Substitutions in a minibinder against a Dermabacteraceae acyltransferase

Target, 1-acyl-sn-glycerol-3-phosphate acyltransferase: MNQYHDPALYRSRWRSRIRRLLQRGVFRSIVGSVVTQTISVHPSVHKVRGAFVLVANHSSHLDAPMLMQGLPIKQARYLSTGVAREYFFEVWYRRIFVRWMFNAFPIDRDGSKKNSGLSRRLLKAGVPILVFPEATRSTTGRMAEFKPGAAALATGVGTPVIPAALIGGHEAMPKGRNWPKPGRPPVGVVFGEPMRPFEGEVVTDFSARVQATVAELYESNYRTVMGEELSE

Starting binder, 88 residues: MFSHPFNFNSPIDFFFYLLARIFRRFRKIRGSRRERKRAAIRIVDEAYRFVERLYRRIVDNGADEDTRRGFRFMLRFLRRVRRRVERL

Predicted structure:
Amino acid sequence: MNQYHDPALYRSRWRSRIRRLLQRGVFRSIVGSVVTQTISVHPSVHKVRGAFVLVANHSSHLDAPMLMQGLPIKQARYLSTGVAREYFFEVWYRRIFVRWMFNAFPIDRDGSKKNSGLSRRLLKAGVPILVFPEATRSTTGRMAEFKPGAAALATGVGTPVIPAALIGGHEAMPKGRNWPKPGRPPVGVVFGEPMRPFEGEVVTDFSARVQATVAELYESNYRTVMGEELSE
Amino acid sequence: MFSHPFNFNSPIDFFFYLLARIFRRFRKIRGSRRERKRAAIRIVDEAYRFVERLYRRIVDNGADEDTRRGFRFMLRFLRRVRRRVERL
Repeated sequence: MNQYHDPALYRSRWRSRIRRLLQRGVFRSIVGSVVTQTISVHPSVHKVRGAFVLVANHSSHLDAPMLMQGLPIKQARYLSTGVAREYFFEVWYRRIFVRWMFNAFPIDRDGSKKNSGLSRRLLKAGVPILVFPEATRSTTGRMAEFKPGAAALATGVGTPVIPAALIGGHEAMPKGRNWPKPGRPPVGVVFGEPMRPFEGEVVTDFSARVQATVAELYESNYRTVMGEELSE
Repeated sequence: MFSHPFNFNSPIDFFFYLLARIFRRFRKIRGSRRERKRAAIRIVDEAYRFVERLYRRIVDNGADEDTRRGFRFMLRFLRRVRRRVERL
């Protein structure tokens, strides 16, 4: 079995302690040096115990660092994200970085099934999972349609979904740029109330509700973060 | 230590490499607290000089402003790491 399929690798207490120190040092240095960040956390997020699916829109390379830095320590402890195996796990320095900084697991984007079902296995083992349900990071700054996979994963395992909105990432670092714009542009991360499907709710309806919640968090907090009104 | 045969796709990819190399070197440090501190400072200083040389080369070759800002950030970051190690 590939060593990255063992859930225990993602729940190591001593690796988690080291990762938290690196995140608080490296992520704070990176984020604080290049952007002006606002963090908002719904109080009920602190009450979430065990695994969950964290769902956010995706618009910049700073998204995962902002989410992991912004999430309360207890909820962030084992948070893991999937990364493209071909790009990150097959190049040694990229693998070290994502494993230590993001508690990352491999995802197959080349059509292979080498890591099929890994996110579900990790979630069942108590490892929270970060998912960007848009297939790729936004090129226009507008939220793309959420694919239902994150909602299906949470429903199938029986975990809550924590919705989060990332604001200002596209404006700070549009697709095609390799570094944020100068002047420490404003960004924000807003964690909303944890969600569960309603009794009898089909997965596609739950996914749409999650997307609507992320959109509402985005829209209602945009002016506070950006200092200007959301345009179309 | 920092001789690099890879093509880098972006300043961010190079930063991944830089951090991974520093991390691997830090894990190999042995000795007393003073000896470990001196070794850590030496590693950071070597990394700083490597990034500085590369920065000068990319500027001479007309690198765009995003790339220049990325490298300037890396130099500032390494200076902060050095200060932190010095205070241990």

The site combines hydrophobic helical surfaces, around target Val26 and Ile30 and around target Trp92, Tyr93 and Phe97, with a loop carrying target Arg177, Asn178 and Trp179. The binder meets it mainly through helices 1 and 3. All structures and outcomes here are computed, not measured. Each candidate is built on the incumbent, the best design so far, and compared with it.

The Tyr17→Gln, Arg21→Tyr, Phe77→Met variant should bind less tightly than the starting design. In helix 1, Tyr17 lies against target Trp92 and Tyr93 and Arg21 grazes that tryptophan, while Phe77 in helix 3 meets target Val26. The candidate cannot be placed reliably, so lost aromatic packing is only a possible cause.

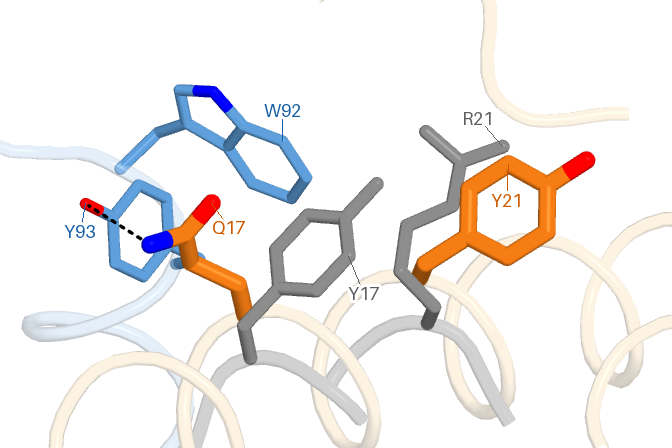
Tyr17→Gln and Arg21→Tyr by target Trp92 and Tyr93, with old side chains gray, new ones orange and target residues blue. The close-ups each come from a single predicted structure, whose polar contacts are dashed; a bond that most other predictions lack is treated as absent in the text.

The complex bearing Phe6→Trp, Pro11→Ser and Phe16→Leu is likely about as tight as the incumbent's. Loop position 6 has no lasting contact either way. In helix 1, Ser11 trades proline's packing on target Asn178 and Trp179 for a hydrogen bond to the latter, and Leu16 keeps target Phe97 but loses Tyr93. None of these is carried forward.

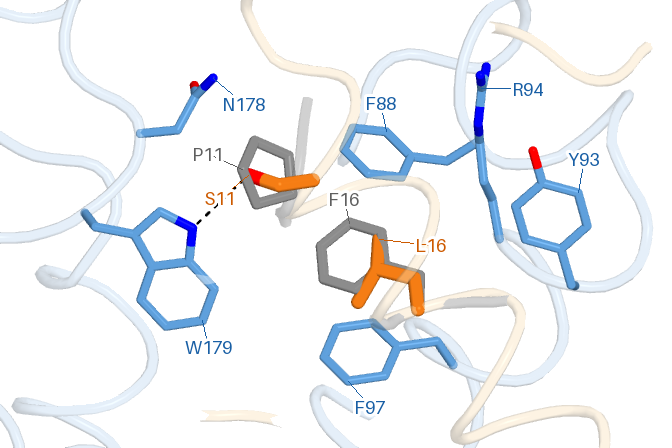
Phe16→Leu and Pro11→Ser with target Tyr93, Phe97, Asn178 and Trp179.

Prediction places Ser10→Asn, Asp66→Asn and Phe77→Lys below the incumbent. Ser10, in a loop, touches target Asn178, and Asp66 in helix 3 forms a salt bridge with target Arg177. No dependable pose emerges. Removing that acid or bringing a charged lysine to hydrophobic target Val26 could each be costly.

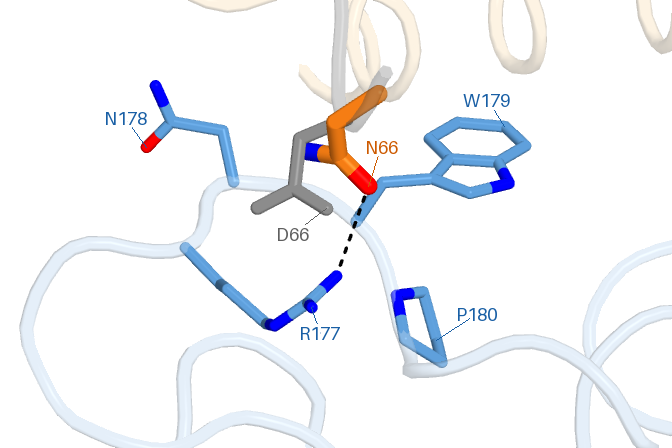
Asp66→Asn by target Arg177, Asn178 and Trp179.

For Asp13→Asn, Asp66→Glu and Phe77→Lys, the prediction is a loss of affinity. Asp13 in helix 1 hydrogen-bonds to target Tyr93 and pairs with target Arg94, a salt bridge that neutral asparagine cannot make. Glu66 keeps its charge on a longer arm, and Lys77 again replaces a hydrophobic ring. The pose is too uncertain to show new contacts.

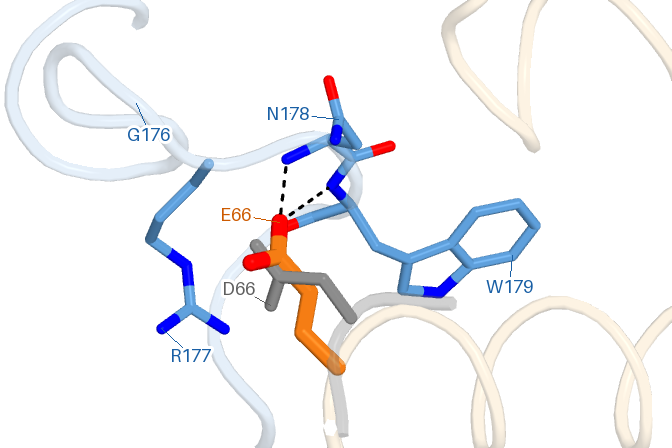
Asp66→Glu by target Gly176 through Trp179.

When Phe16→Met, Ala20→Val and Arg69→Gln are applied, binding is predicted to strengthen greatly. Flexible Met16 keeps target Phe97 and exchanges Tyr93 for Phe88. One turn along helix 1, Val20 meets target Tyr93, Ile96 and Phe97, where alanine met Trp92, Tyr93 and Ile96. In helix 3, Gln69 removes a positive charge close to target Arg177, keeps Pro182 and adds Trp179. Fuller packing and less repulsion plausibly both help, though their shares are unknown. This candidate becomes the incumbent.

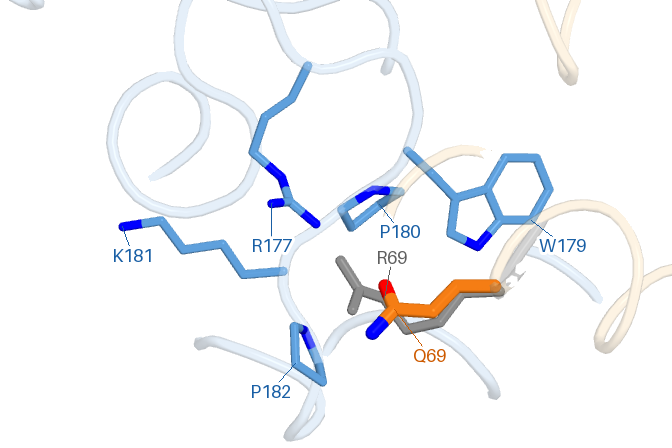
Arg69→Gln with target Arg177, Trp179 and Pro182.

Next is the binder carrying Ser10→Asn, Arg27→Met and Thr67→Asn, which is expected to outperform the incumbent. Asn67 in helix 3 hydrogen-bonds to target Asn178, where threonine had no stable partner. Asn10 only brushes target Tyr87 and Asn178, and Met27 gives up a faint contact with target Trp100. The new hydrogen bond may explain the gain, even though binder Asp66 loses its salt bridge. All three substitutions are carried forward.

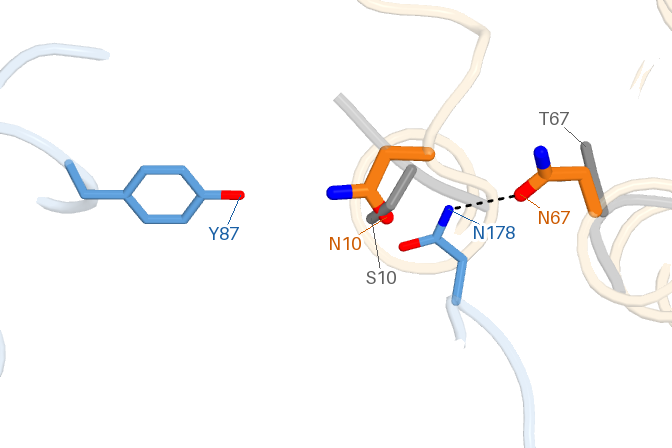
Ser10→Asn and Thr67→Asn with target Tyr87 and Asn178.

The Asp13→Glu, Leu19→Tyr, Asp66→Gln variant is predicted to bind less tightly than the new incumbent. Glu13 still pairs with target Arg94, but its hydrogen bond moves from target Tyr93 to Tyr87. Tyr19 in helix 1 reaches target Leu22, Val26, Phe97 and Met101, far more than leucine did, and Gln66 preserves the aspartate's contacts. Extra contacts evidently need not help, and the exact reach of residue 13 may matter more.

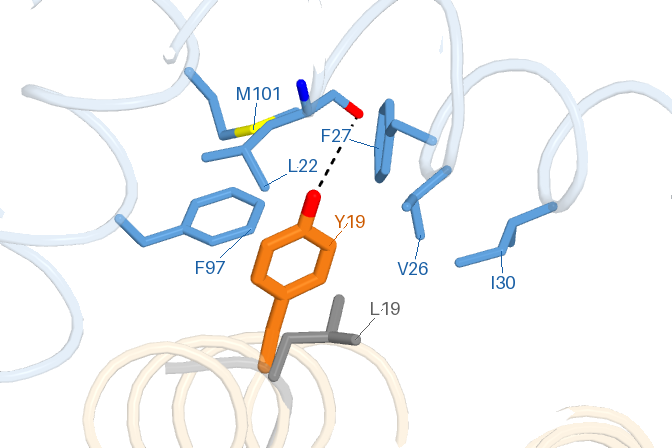
Leu19→Tyr among target Leu22, Val26, Phe97 and Met101.

With Tyr17→Arg, Asp66→Ala and Arg80→Asp, the modelled complex is much looser than the incumbent's. Arg17 keeps target Tyr93 but loses Trp92. Ala66 gives up contact with target Arg177 and a hydrogen bond to the Asn178 backbone, and Asp80 in helix 3 loses arginine's hydrogen bond to target Ser33. Weakening separate parts of the interface together probably accounts for the large drop.

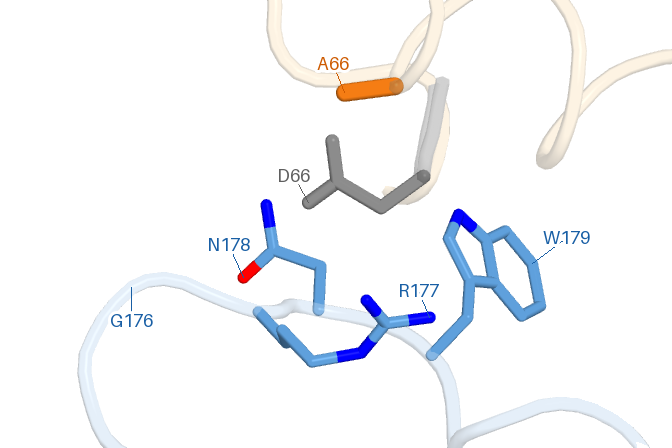
Asp66→Ala by target Arg177, Asn178 and Trp179.

Computation puts Ser3→Asp, Phe15→Leu and Asp60→Arg about level with the incumbent, which stays. Position 3 in the loop and position 60 in helix 2 do not engage the target before or after. Leu15 in helix 1 rests on target Ile30 and Trp179 as phenylalanine did, suggesting that a hydrophobic side chain suffices without a ring.

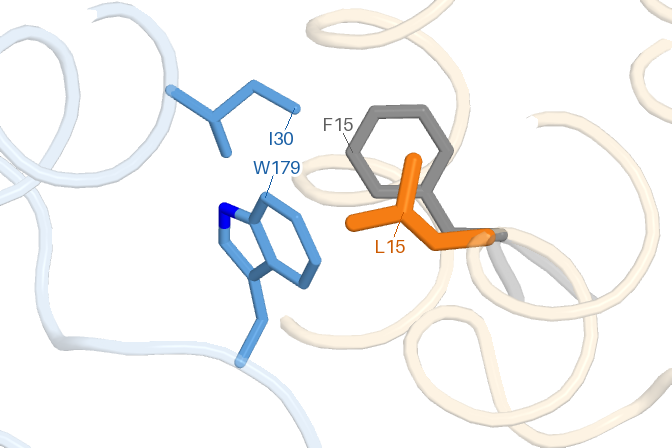
Phe15→Leu with target Ile30 and Trp179.

His4→Glu, Phe23→Met and Arg24→Lys give roughly unchanged predicted affinity and are not kept. Position 4 stays clear of the target. In helix 1, residue 23 moves from target Leu22 to Trp100, and Lys24 only skims target Trp92 and Ile96, where arginine packed. Binder Leu19 and Met27 pick up hydrophobic contacts, which may compensate.

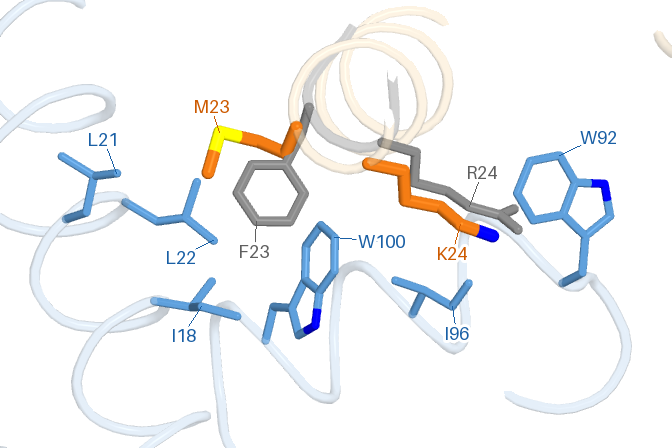
Arg24→Lys and Phe23→Met with target Leu22, Trp92, Ile96 and Trp100.

When Asp13→Lys, Tyr17→Met and Leu19→Gln are applied, binding is expected to weaken sharply. Lys13 loses the links to target Tyr93 and Arg94, and the binder shifts. In the new pose, Met17 lies on target Tyr93, Arg94 and Phe97, and Gln19 hydrogen-bonds to target Ser29. Reversing the charge beside target Arg94 is a plausible trigger.

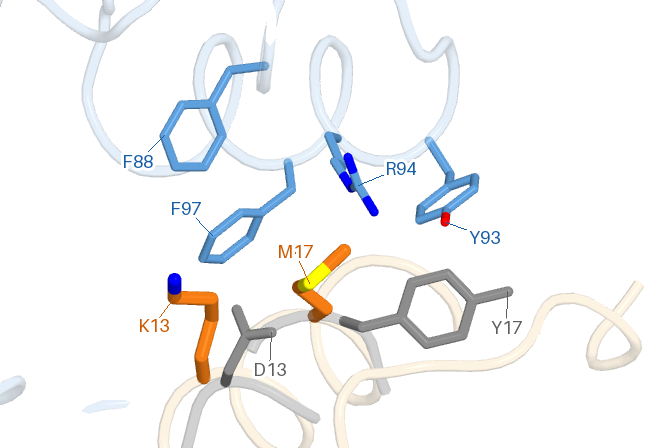
Tyr17→Met and Asp13→Lys by target Tyr93, Arg94 and Phe97, with the old binder laid onto the new pose.

The binder carrying Arg24→Met, Phe73→Asn and Arg84→Thr is predicted to underperform the incumbent. Phe73 in helix 3 spans target Ile30, Ser33, Val34 and Trp179, linking a helix to the loop, whereas small, polar asparagine reaches only the last two. Met24 keeps target Trp92 but loses Ile96, and position 84 remains unengaged. The missing ring seems the likeliest cost.

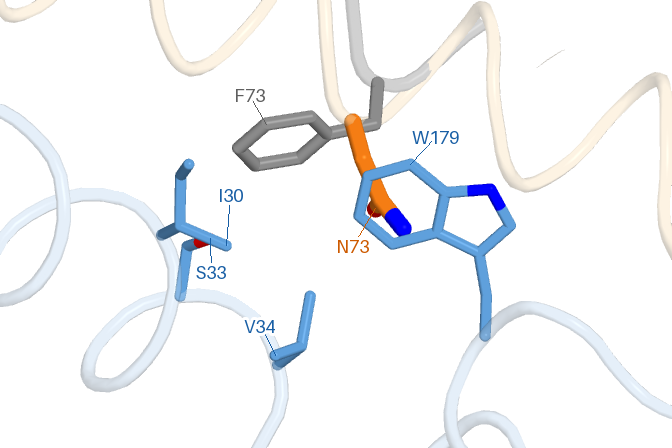
Phe73→Asn with target Ile30, Ser33, Val34 and Trp179.

The Asp13→Met, Phe15→Leu, Phe77→Tyr variant is expected to bind far less tightly than the incumbent. Met13 rests on target Phe97 instead of bonding to Tyr93 and Arg94, and the binder moves again. Leu15 retains target Ile30, while Tyr77 leaves target Val26 and hydrogen-bonds to Ser29. Since Leu15 was tolerated earlier, suspicion falls on the lost acid and perhaps the added hydroxyl.

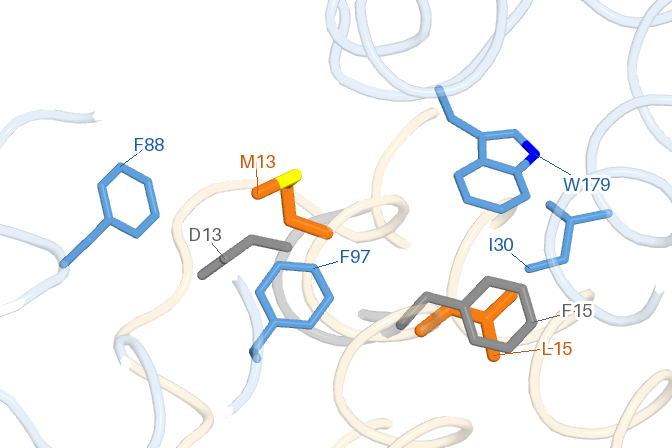
Asp13→Met and Phe15→Leu by target Ile30, Phe97 and Trp179, with the old binder laid onto the new pose.

The modelled complex bearing Pro11→Asn, Tyr17→Gln and Phe23→Val is about as tight as the incumbent's. Asn11 both touches and hydrogen-bonds to target Trp179, Gln17 keeps target Tyr93 without Trp92, and Val23 meets target Trp100 instead of Leu22. The ring at 17 appears dispensable here, which hints that the first candidate suffered from its other substitutions. The incumbent stays.

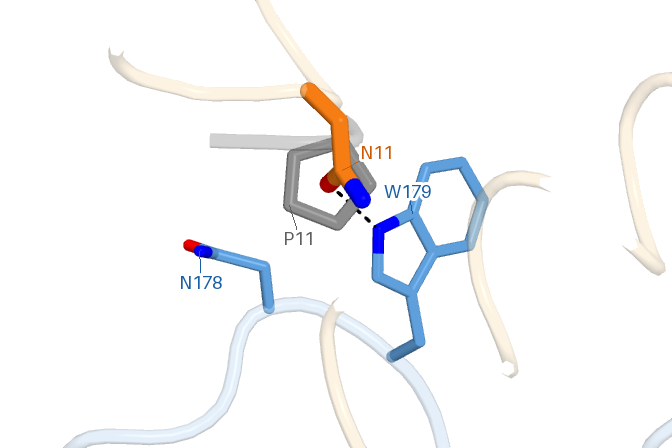
Pro11→Asn by target Asn178 and Trp179.

Prediction ranks Val20→Met, Phe73→Tyr and Phe77→Met below the incumbent. Met20 has the same partners as valine. Tyr73 hydrogen-bonds to the backbone of target Pro180 and Lys181 but leaves Ile30 and Ser33, and Met77 keeps target Ile30 while losing Val26. The new polar bonds apparently do not repay the reduced packing on that target helix, and binder Asn67 also loses its hydrogen bond.

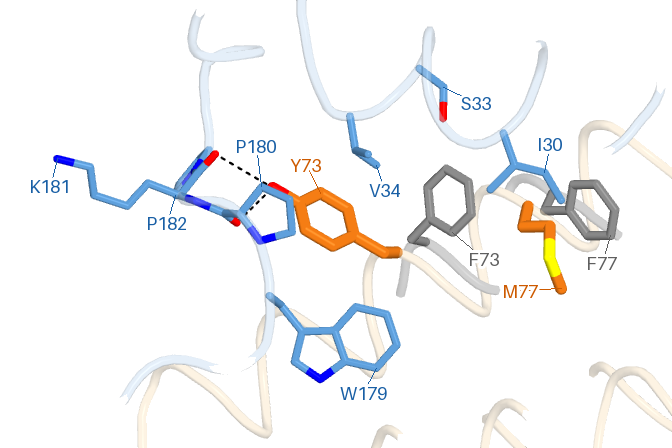
Phe73→Tyr and Phe77→Met with target Ile30, Val34, Trp179, Pro180 and Lys181.

For Pro11→Gln, Tyr17→Ile and Asn67→Phe, the prediction is a large loss of affinity. Gln11 hydrogen-bonds to target Trp179 and Ile17 keeps only target Tyr93, much like changes already tolerated. Phe67 forfeits the hydrogen bond to target Asn178 and finds no replacement. That makes position 67 a suspect, but the same bond vanished without penalty in the Pro11→Asn candidate, so the contacts do not explain the size of the drop.

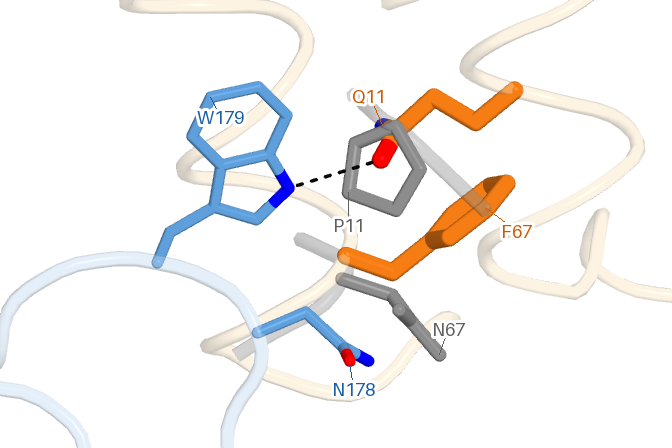
Pro11→Gln and Asn67→Phe by target Asn178 and Trp179.

With Asp66→Ala, Asn67→Leu and Arg84→Trp applied, modelled binding weakens. Ala66 just brushes target Trp179, and neither Leu67 nor Trp84 holds a contact. The hydrogen bonds from positions 66 and 67 to target Asn178 disappear, suggesting that this part of the target loop prefers polar partners.

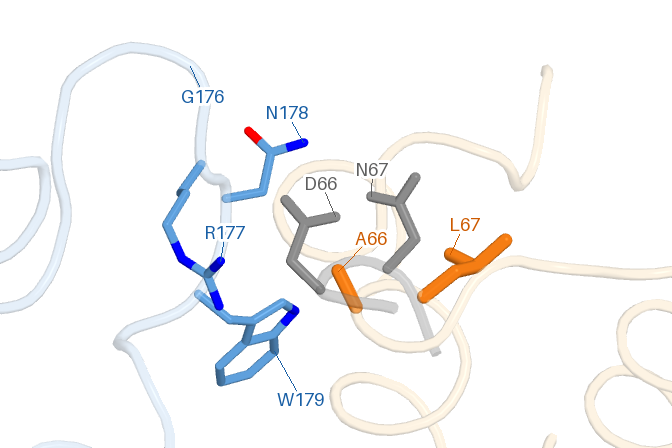
Asp66→Ala and Asn67→Leu by target Arg177, Asn178 and Trp179.

The binder carrying Asp13→Ser, Tyr17→Ile and Asn67→Tyr is predicted to fall far short of the incumbent. Ser13 holds neither target Tyr93 nor Arg94, Ile17 moves to target Phe97, and Tyr67 leans on target Asn178 without a hydrogen bond. The pose shifts, as with lysine or methionine at 13, supporting the inference that the acid fixes helix 1 in place.

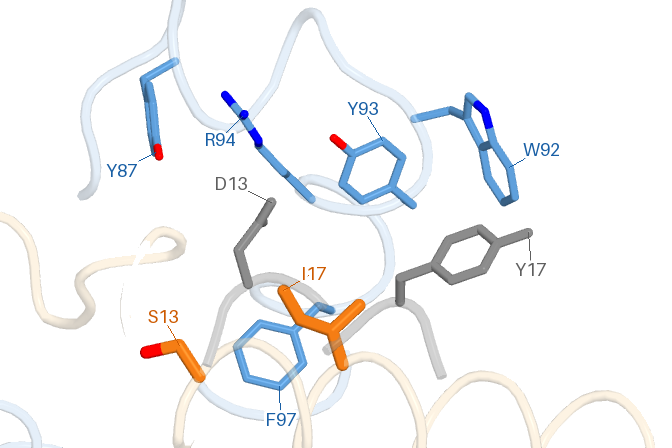
Tyr17→Ile and Asp13→Ser by target Tyr93, Arg94 and Phe97, with the old binder laid onto the new pose.

The best design is the sixth candidate, which carries Ser10→Asn, Phe16→Met, Ala20→Val, Arg27→Met, Thr67→Asn and Arg69→Gln. It is predicted to bind far better than the start, and its interface is modelled with confidence.

Final binder: MFSHPFNFNNPIDFFMYLLVRIFRRFMKIRGSRRERKRAAIRIVDEAYRFVERLYRRIVDNGADEDNRQGFRFMLRFLRRVRRRVERL

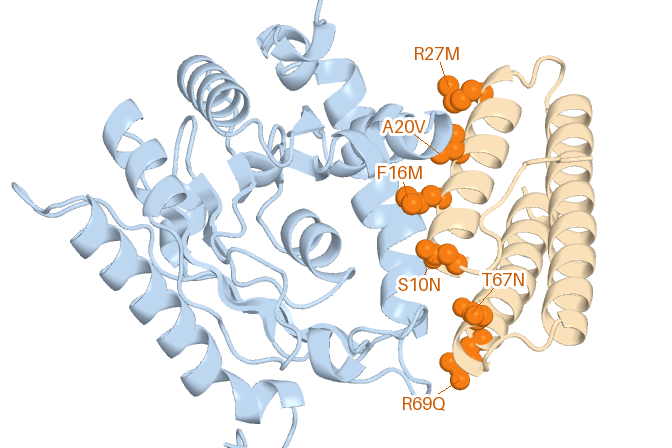
The final complex, with the target pale blue, the binder pale orange and side chains that differ from the start as orange spheres.

Because substitutions always came in groups, the preferences of single positions are inferences. On helix 1, the predictions favor aspartate at 13, bonded to target Tyr93 and Arg94; every candidate replacing it fares worse, even with glutamate. Around it they favor hydrophobic packing: Ile12 on target His61, Met173 and Trp179, phenylalanine or leucine at 15 on target Ile30, and Met16 and Val20 on target Phe97. Binder positions 11, 17, 23 and 24 accept some variation.

On helix 3, the predictions favor polar Asp66, Asn67 and Gln69 facing target Arg177 and Asn178. Further along, they favor Phe73 and Phe77 covering the target surface of Val26, Ile30 and Val34, with Arg80 bonded to target Ser33. They disfavor losing the acid at 13, placing positive charge at 69 beside target Arg177, making 66 or 67 hydrophobic, and exchanging either of these phenylalanines for a smaller or more polar side chain.